Designing a nanobody against a bacterial flavin reductase-like protein

The target is a bacterial protein with a flavin reductase-like domain, and the binder is a nanobody of 120 residues.

Target sequence: MRKNFGPKSWLYPMPVLIIATYNEDKTADAMNAAWGAISQSNHISICVSAGHKTTQNILARKAFTVSMADAAHVVACDYVGVVSGNNEPNKMEKAGFHTTPSEFVDAPVIDELPMTLDCRLVSYDEETGRLVGEIVNVSAKEEVLSENGKIDPQKWQPITFDPVNSTYLVLGEKVGNAFKDGMTLK

Starting nanobody: QVQLVETGGGLVQAGGSLRLSCAASGNIYSLYFMGWFRQAPGKQRELVAAIDDSENPFYADSVKGRFTISRDNTKGSVYLQMNSLKPEDTAVYYCAAARFHDLGGDYDYWGRGTQVTVSS

Numbering runs sequentially along each chain, without an antibody scheme. The target's site spans loops bearing W10, W35, H52 and P163, strands bearing M31, C47 and F161, and a helix at G81 and V82. Every structure and outcome here comes from computer prediction, not experiment. Each round mutates the nanobody's baseline, the best design so far.

Problem. In CDR3, R99 hydrogen-bonds to the backbone of target E126 and E127, while G104 grazes the area around target G81. What do R99K and G104L do?

Solution. Predicted binding is essentially unchanged, so the baseline stays. K99 loses those bonds, and L104 gains a backbone bond to target G81. The loss and gain may offset each other.

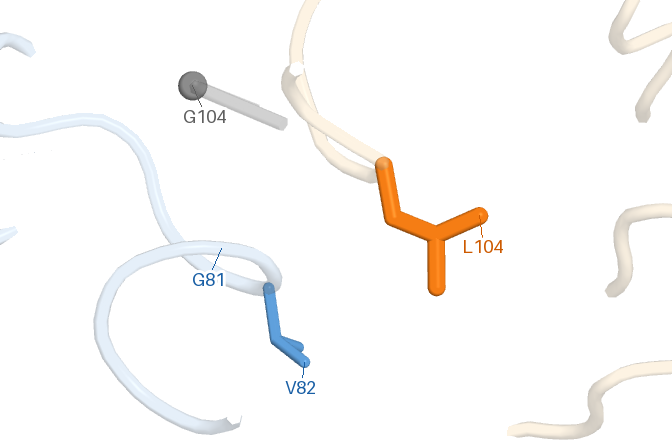
G104L beside target G81 and V82, with the old side chain gray, the new one orange and target residues blue. Dashes in these pictures mark polar contacts in a single prediction; the text goes by what most predictions agree on, which may be fewer bonds.

Problem. In CDR2, D53 bonds through its backbone to target K8, and S54 bonds to target W10 and the P163 backbone. How do D53T and S54L fare?

Solution. Predicted binding is greatly reduced, and the model cannot place the nanobody reliably. Leucine may crowd a tight turn, though the lost aspartate could also matter.

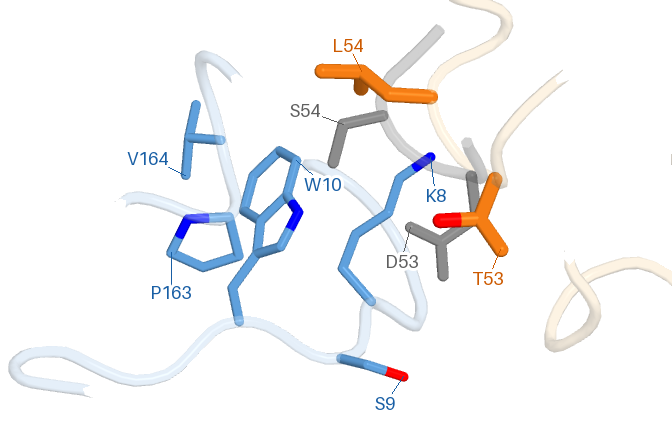
D53T and S54L near target K8, W10 and P163.

Problem. S54 lies against target W10, R99 reaches target E126 and E127, G104 is near target G81, and D108 bonds to target S49. What follows from S54W, R99K, G104L and D108Q?

Solution. No dependable complex emerges, and predicted binding is sharply reduced. R99K and G104L were tolerated together, so suspicion falls on the bulky W54 or on Q108.

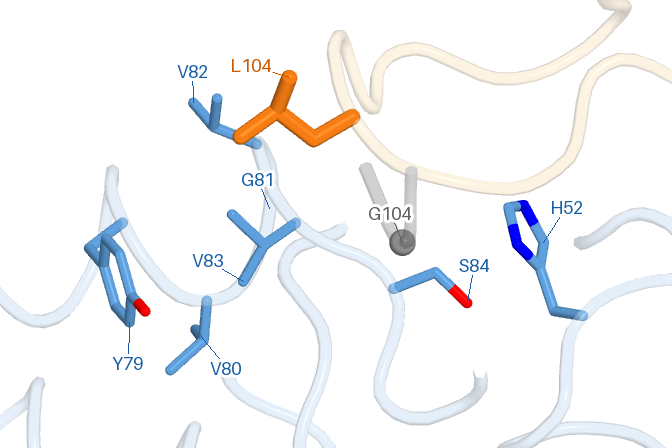
G104L near target H52, G81 and V82.

Problem. D52 sits lightly against target P163 and S166, and G104 has only glancing contacts. What happens with D52T and G104E?

Solution. Predicted binding is improved, and both mutations enter the baseline. T52 just brushes target S166. E104 packs against target H52 and K53 and hydrogen-bonds to the K53 backbone and T54. These bonds may outweigh repulsion from nearby target D29, although neither mutation is tested alone.

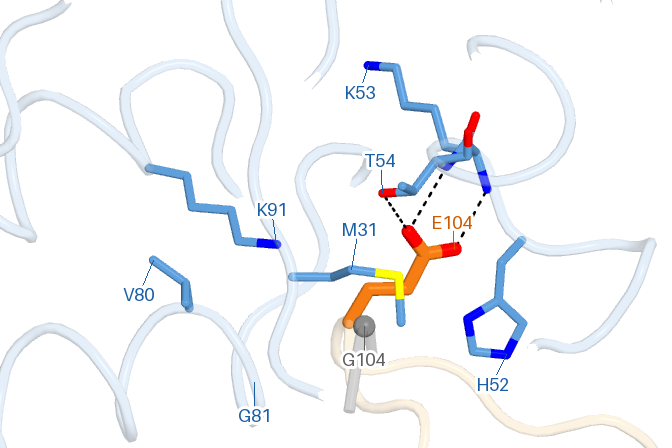
G104E among target H52, K53 and T54.

Problem. D53, R99 and D108 bond to target K8, E127 and S49, respectively, and D102 to target S49 and H52. What about D53W, R99W, D102H and D108Y?

Solution. Predicted binding is heavily reduced, with no trustworthy placement. Four rings replace charged hydrogen-bonding residues at once, so both crowding and lost bonds are plausible.

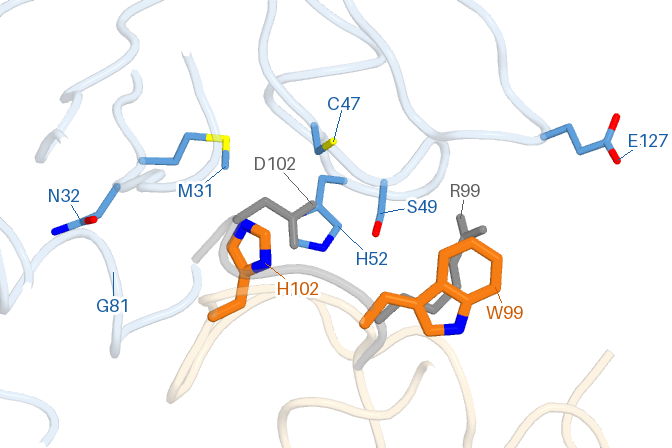
R99W and D102H near target E127, S49 and H52.

Problem. T52 skims target S166, H101 packs against target W35 and F161, D102 bonds to target S49 and H52, and L103 meets target N32 and G81. Where do T52Q, H101V, D102Y and L103Q lead?

Solution. Predicted binding is reduced. Q52 bonds to target S166, and V101 keeps much of the packing. Y102 moves to target V82, while Q103 takes its place by target S49 and H52. The rearranged loop seems to fit less well.

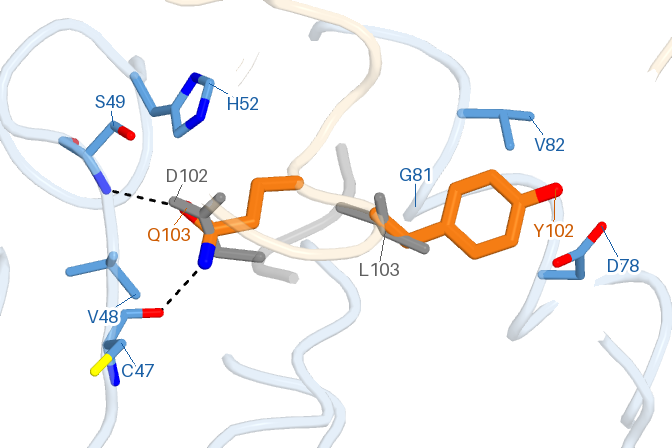
D102Y and L103Q near target S49, H52 and V82.

Problem. T52 hardly reaches target S166, and F100 nestles among target W35, C47, V48, S49 and G129. What do T52R and F100N bring?

Solution. The position of the nanobody becomes uncertain, and predicted binding is greatly reduced. A small amide probably fills this largely nonpolar pocket poorly, though the long arginine may also interfere.

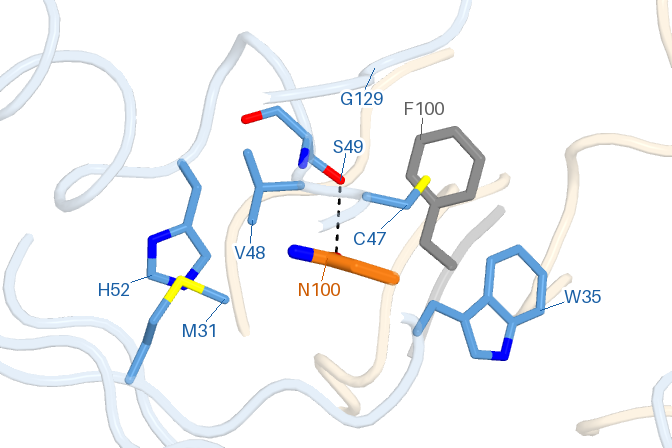
F100N beside target W35, C47 and V48.

Problem. S54 bonds to target W10 and P163, E55 has no stable partner, H101 lies on target W35 and F161, and E104 bonds to target K53 and T54. How do S54N, E55G, H101W and E104G compare?

Solution. Predicted binding is much reduced. N54 bonds to the target V164 backbone, G55 stays unengaged, and W101 loses contact with target A33 and A34. G104 makes just a backbone bond to target S84. Losing the glutamate is one possible cause among several.

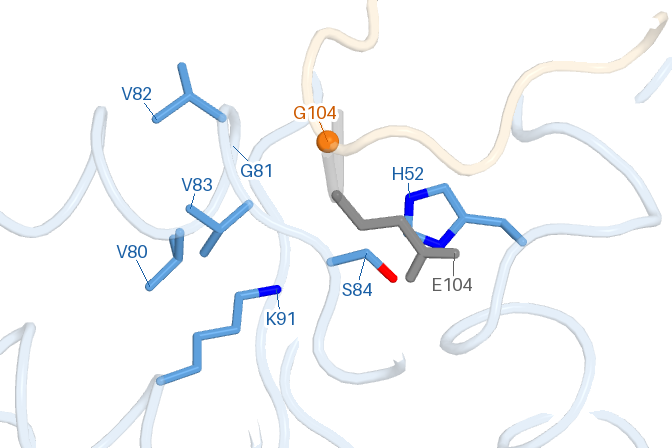
E104G near target H52, G81 and S84.

Problem. D53 has its backbone bond to target K8, and H101 has one to target A34. What results from D53W and H101L?

Solution. Predicted binding is severely reduced, and no reliable structure remains to explain it. Every variant replacing D53 has behaved this way, which suggests a role for it, though it never changes alone.

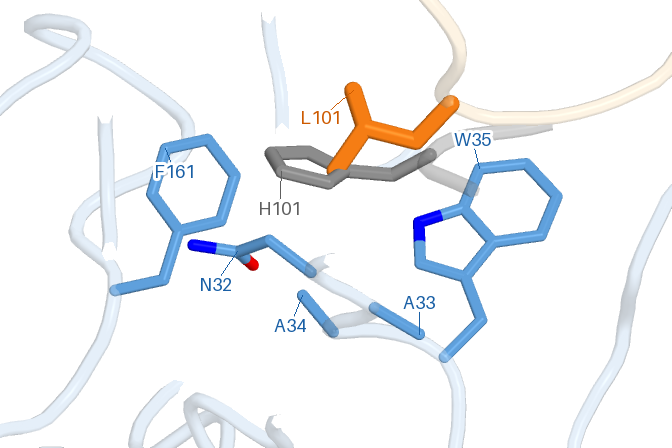
H101L beside target A34, W35 and F161.

Problem. F58 rests on target S166, and D108 bonds to target S49. Do F58Y and D108T make a difference?

Solution. Predicted binding is about the same, and the baseline is kept. Y58 has no lasting contact, and T108 only grazes target S49 and H52. Both original contacts appear dispensable.

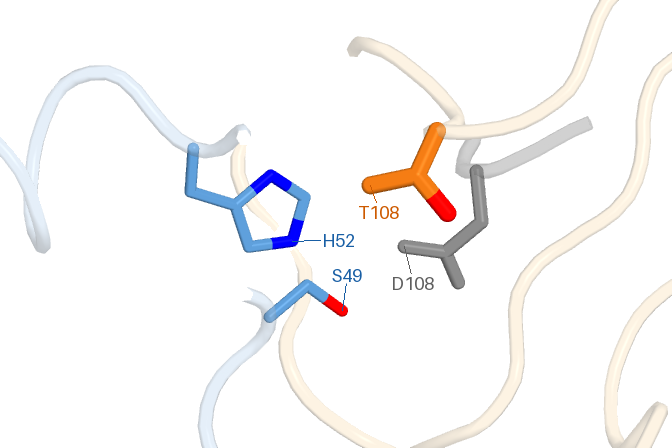
D108T near target S49 and H52.

Problem. F100 fills the pocket by target W35, and D102 bonds to target S49 and H52. What comes of F100T and D102N?

Solution. Here predicted binding is reduced. The nanobody shifts, and N102 scarcely meets target H52 and G81. T100 bonds to target S49 but loses W35 and G129, suggesting that a hydrogen bond cannot replace the ring's packing.

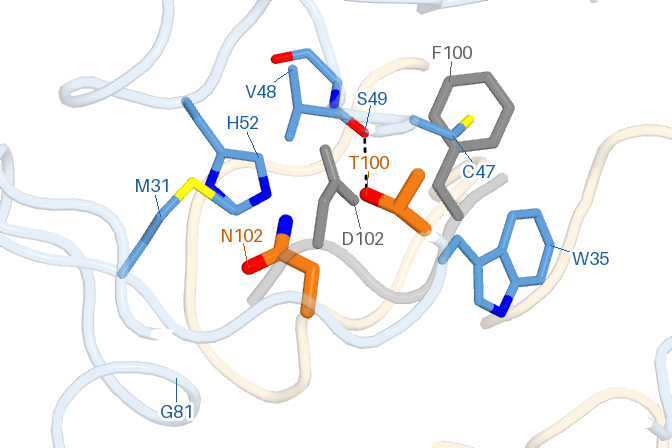
F100T and D102N near target W35, S49 and H52.

Problem. F100 again starts in its pocket, and L103 packs against target N32 and G81, with a backbone bond to N32. What do F100Q and L103W do?

Solution. They leave predicted binding greatly reduced. Q100 still meets target W35, C47 and V48, while W103 leaves target N32 and lies on G81 and V82. All three polar replacements for F100 accompany losses, pointing to a preference for the aromatic ring.

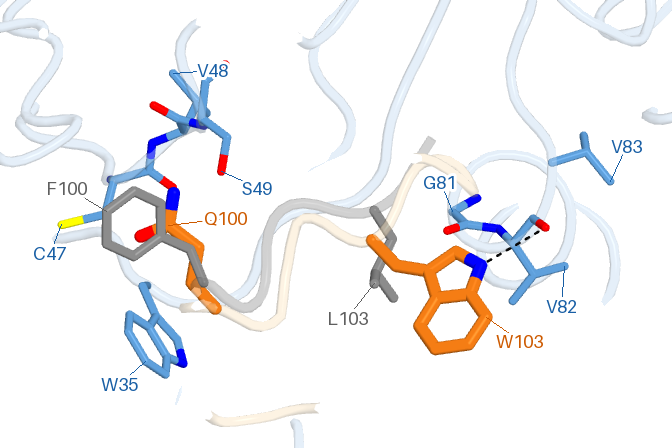
F100Q and L103W near target W35, C47 and V82.

Problem. H101 covers target A33, A34, W35 and F161, and E104 bonds to target K53 and T54. What is the effect of H101F and E104G?

Solution. Predicted binding is reduced. F101 keeps that packing and adds target N32, but G104 offers only a backbone bond to target G81. Both variants containing E104G lose ground, consistent with a useful glutamate.

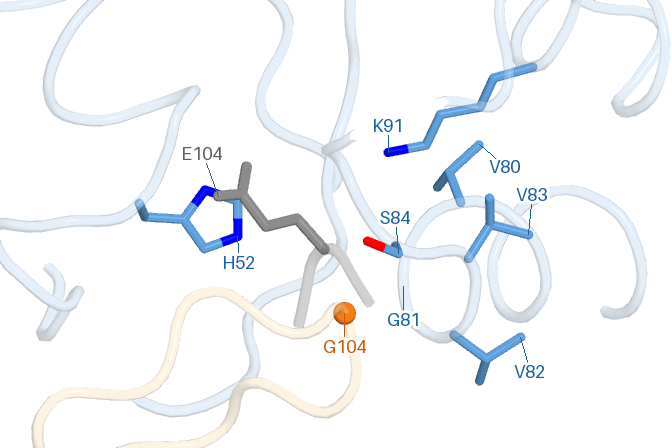
E104G near target H52, G81 and V82.

Problem. S54 bonds to target W10 and P163, and D102 to target S49 and H52. How does the design respond to S54G and D102N?

Solution. Predicted binding is improved, so both are carried forward. G54 barely reaches target W10 and V164, and N102 bonds to target H52. In CDR1, Y29 now packs on target P7, and Y32 gains target F161 and P163. Removing the serine side chain may let CDR1 settle closer. D102N also appeared in a losing pair, so its own contribution is unclear.

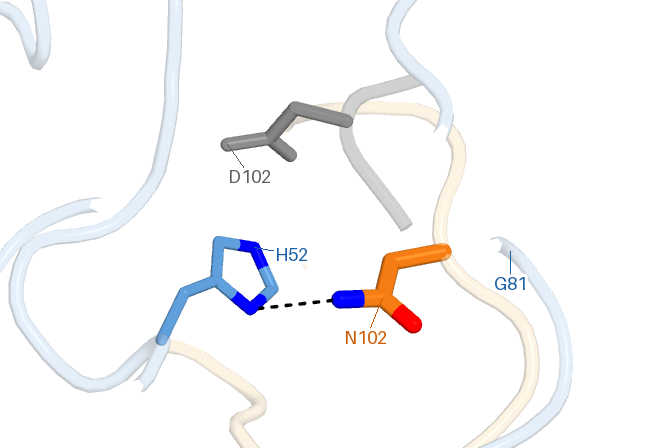
D102N beside target H52 and G81.

Problem. H101 bonds to target N32 and packs against W35 and F161. N102 bonds to target H52, D106 to target H52 and S84, and Y107 has no steady partner. What about H101G, N102V, D106L and Y107R?

Solution. With these four, predicted binding is improved, and all join the baseline. G101 grazes target W35, L106 makes no stable contact, and R107 brushes target S84. V102 packs against target M31, H52 and G81, and E104 gains a backbone bond to G81. Glycine may let the loop seat the nonpolar valine, but the contacts alone do not explain a gain despite so many losses.

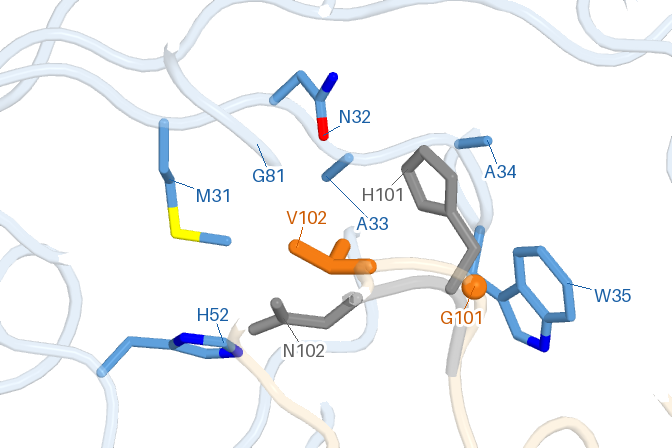
H101G and N102V near target M31, W35 and H52.

Problem. Y32 packs against target W35, F161 and P163 and bonds to the P163 backbone, while G101 skims W35. What do Y32D and G101N yield?

Solution. Predicted binding is strongly reduced. N101 reaches target W35 and F161, but D32 keeps only W35. Putting a charge in place of a ring on this hydrophobic patch is a likely cost.

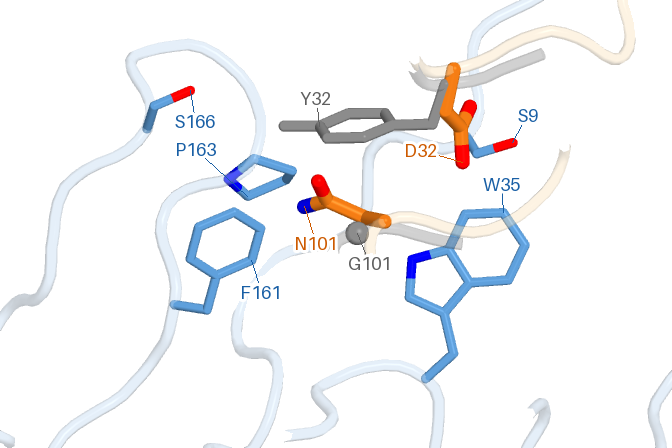
Y32D and G101N near target W35, F161 and P163.

Problem. T52 and F58 lightly touch target S166, V102 lies against target M31, H52 and G81, and D108 bonds to target S49. How do T52I, F58H, V102I and D108S fare?

Solution. Predicted binding is greatly reduced, and the model settles on no convincing complex. The larger isoleucines may crowd the interface, but no single cause can be identified.

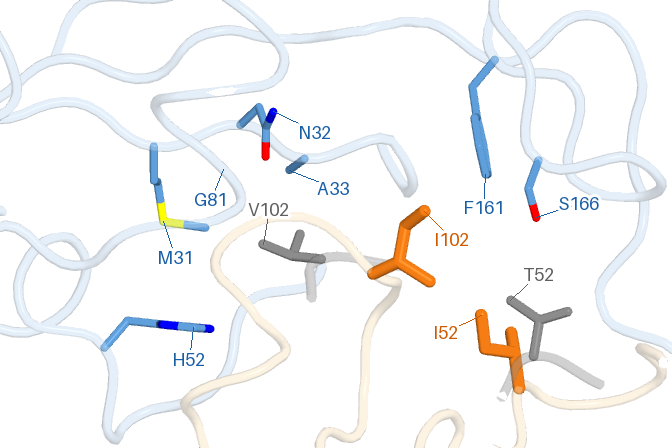
T52I and V102I near target S166, M31 and H52.

The best design is the baseline from round 15, carrying D52T, S54G, H101G, D102V, G104E, D106L and Y107R. Its predicted binding is greatly improved over the start, and its interface is modelled with confidence.

Final nanobody: QVQLVETGGGLVQAGGSLRLSCAASGNIYSLYFMGWFRQAPGKQRELVAAITDGENPFYADSVKGRFTISRDNTKGSVYLQMNSLKPEDTAVYYCAAARFGVLEGLRDYWGRGTQVTVSS

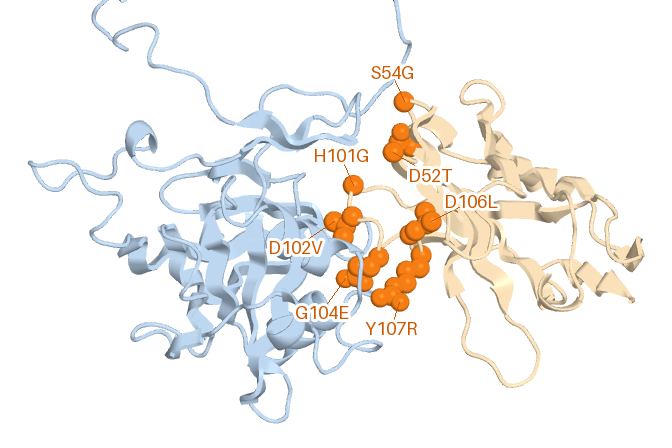
The whole final complex, with the target pale blue, the nanobody pale orange and side chains that differ from the start as orange spheres.

What does this target want? The predictions favor aromatic rings on either side of target W35: the nanobody's F100 toward target C47 and V48, and its Y32 toward target F161 and P163. They favor a compact valine at 102 against target M31 and H52, leucine at 103 on target V82, and glutamate at 104, which ends up bonding to target H52 and lying along G81 to S84. Nanobody D53 and N56 supply hydrogen bonds to target W10 and to V164 and S166, respectively, and the best design has glycine at 54 and 101.

The predictions argue against polar replacements for the nanobody's Y32 and F100, bulky residues at 53 and 54, and removing E104. Because mutations always come in groups, each preference remains an inference.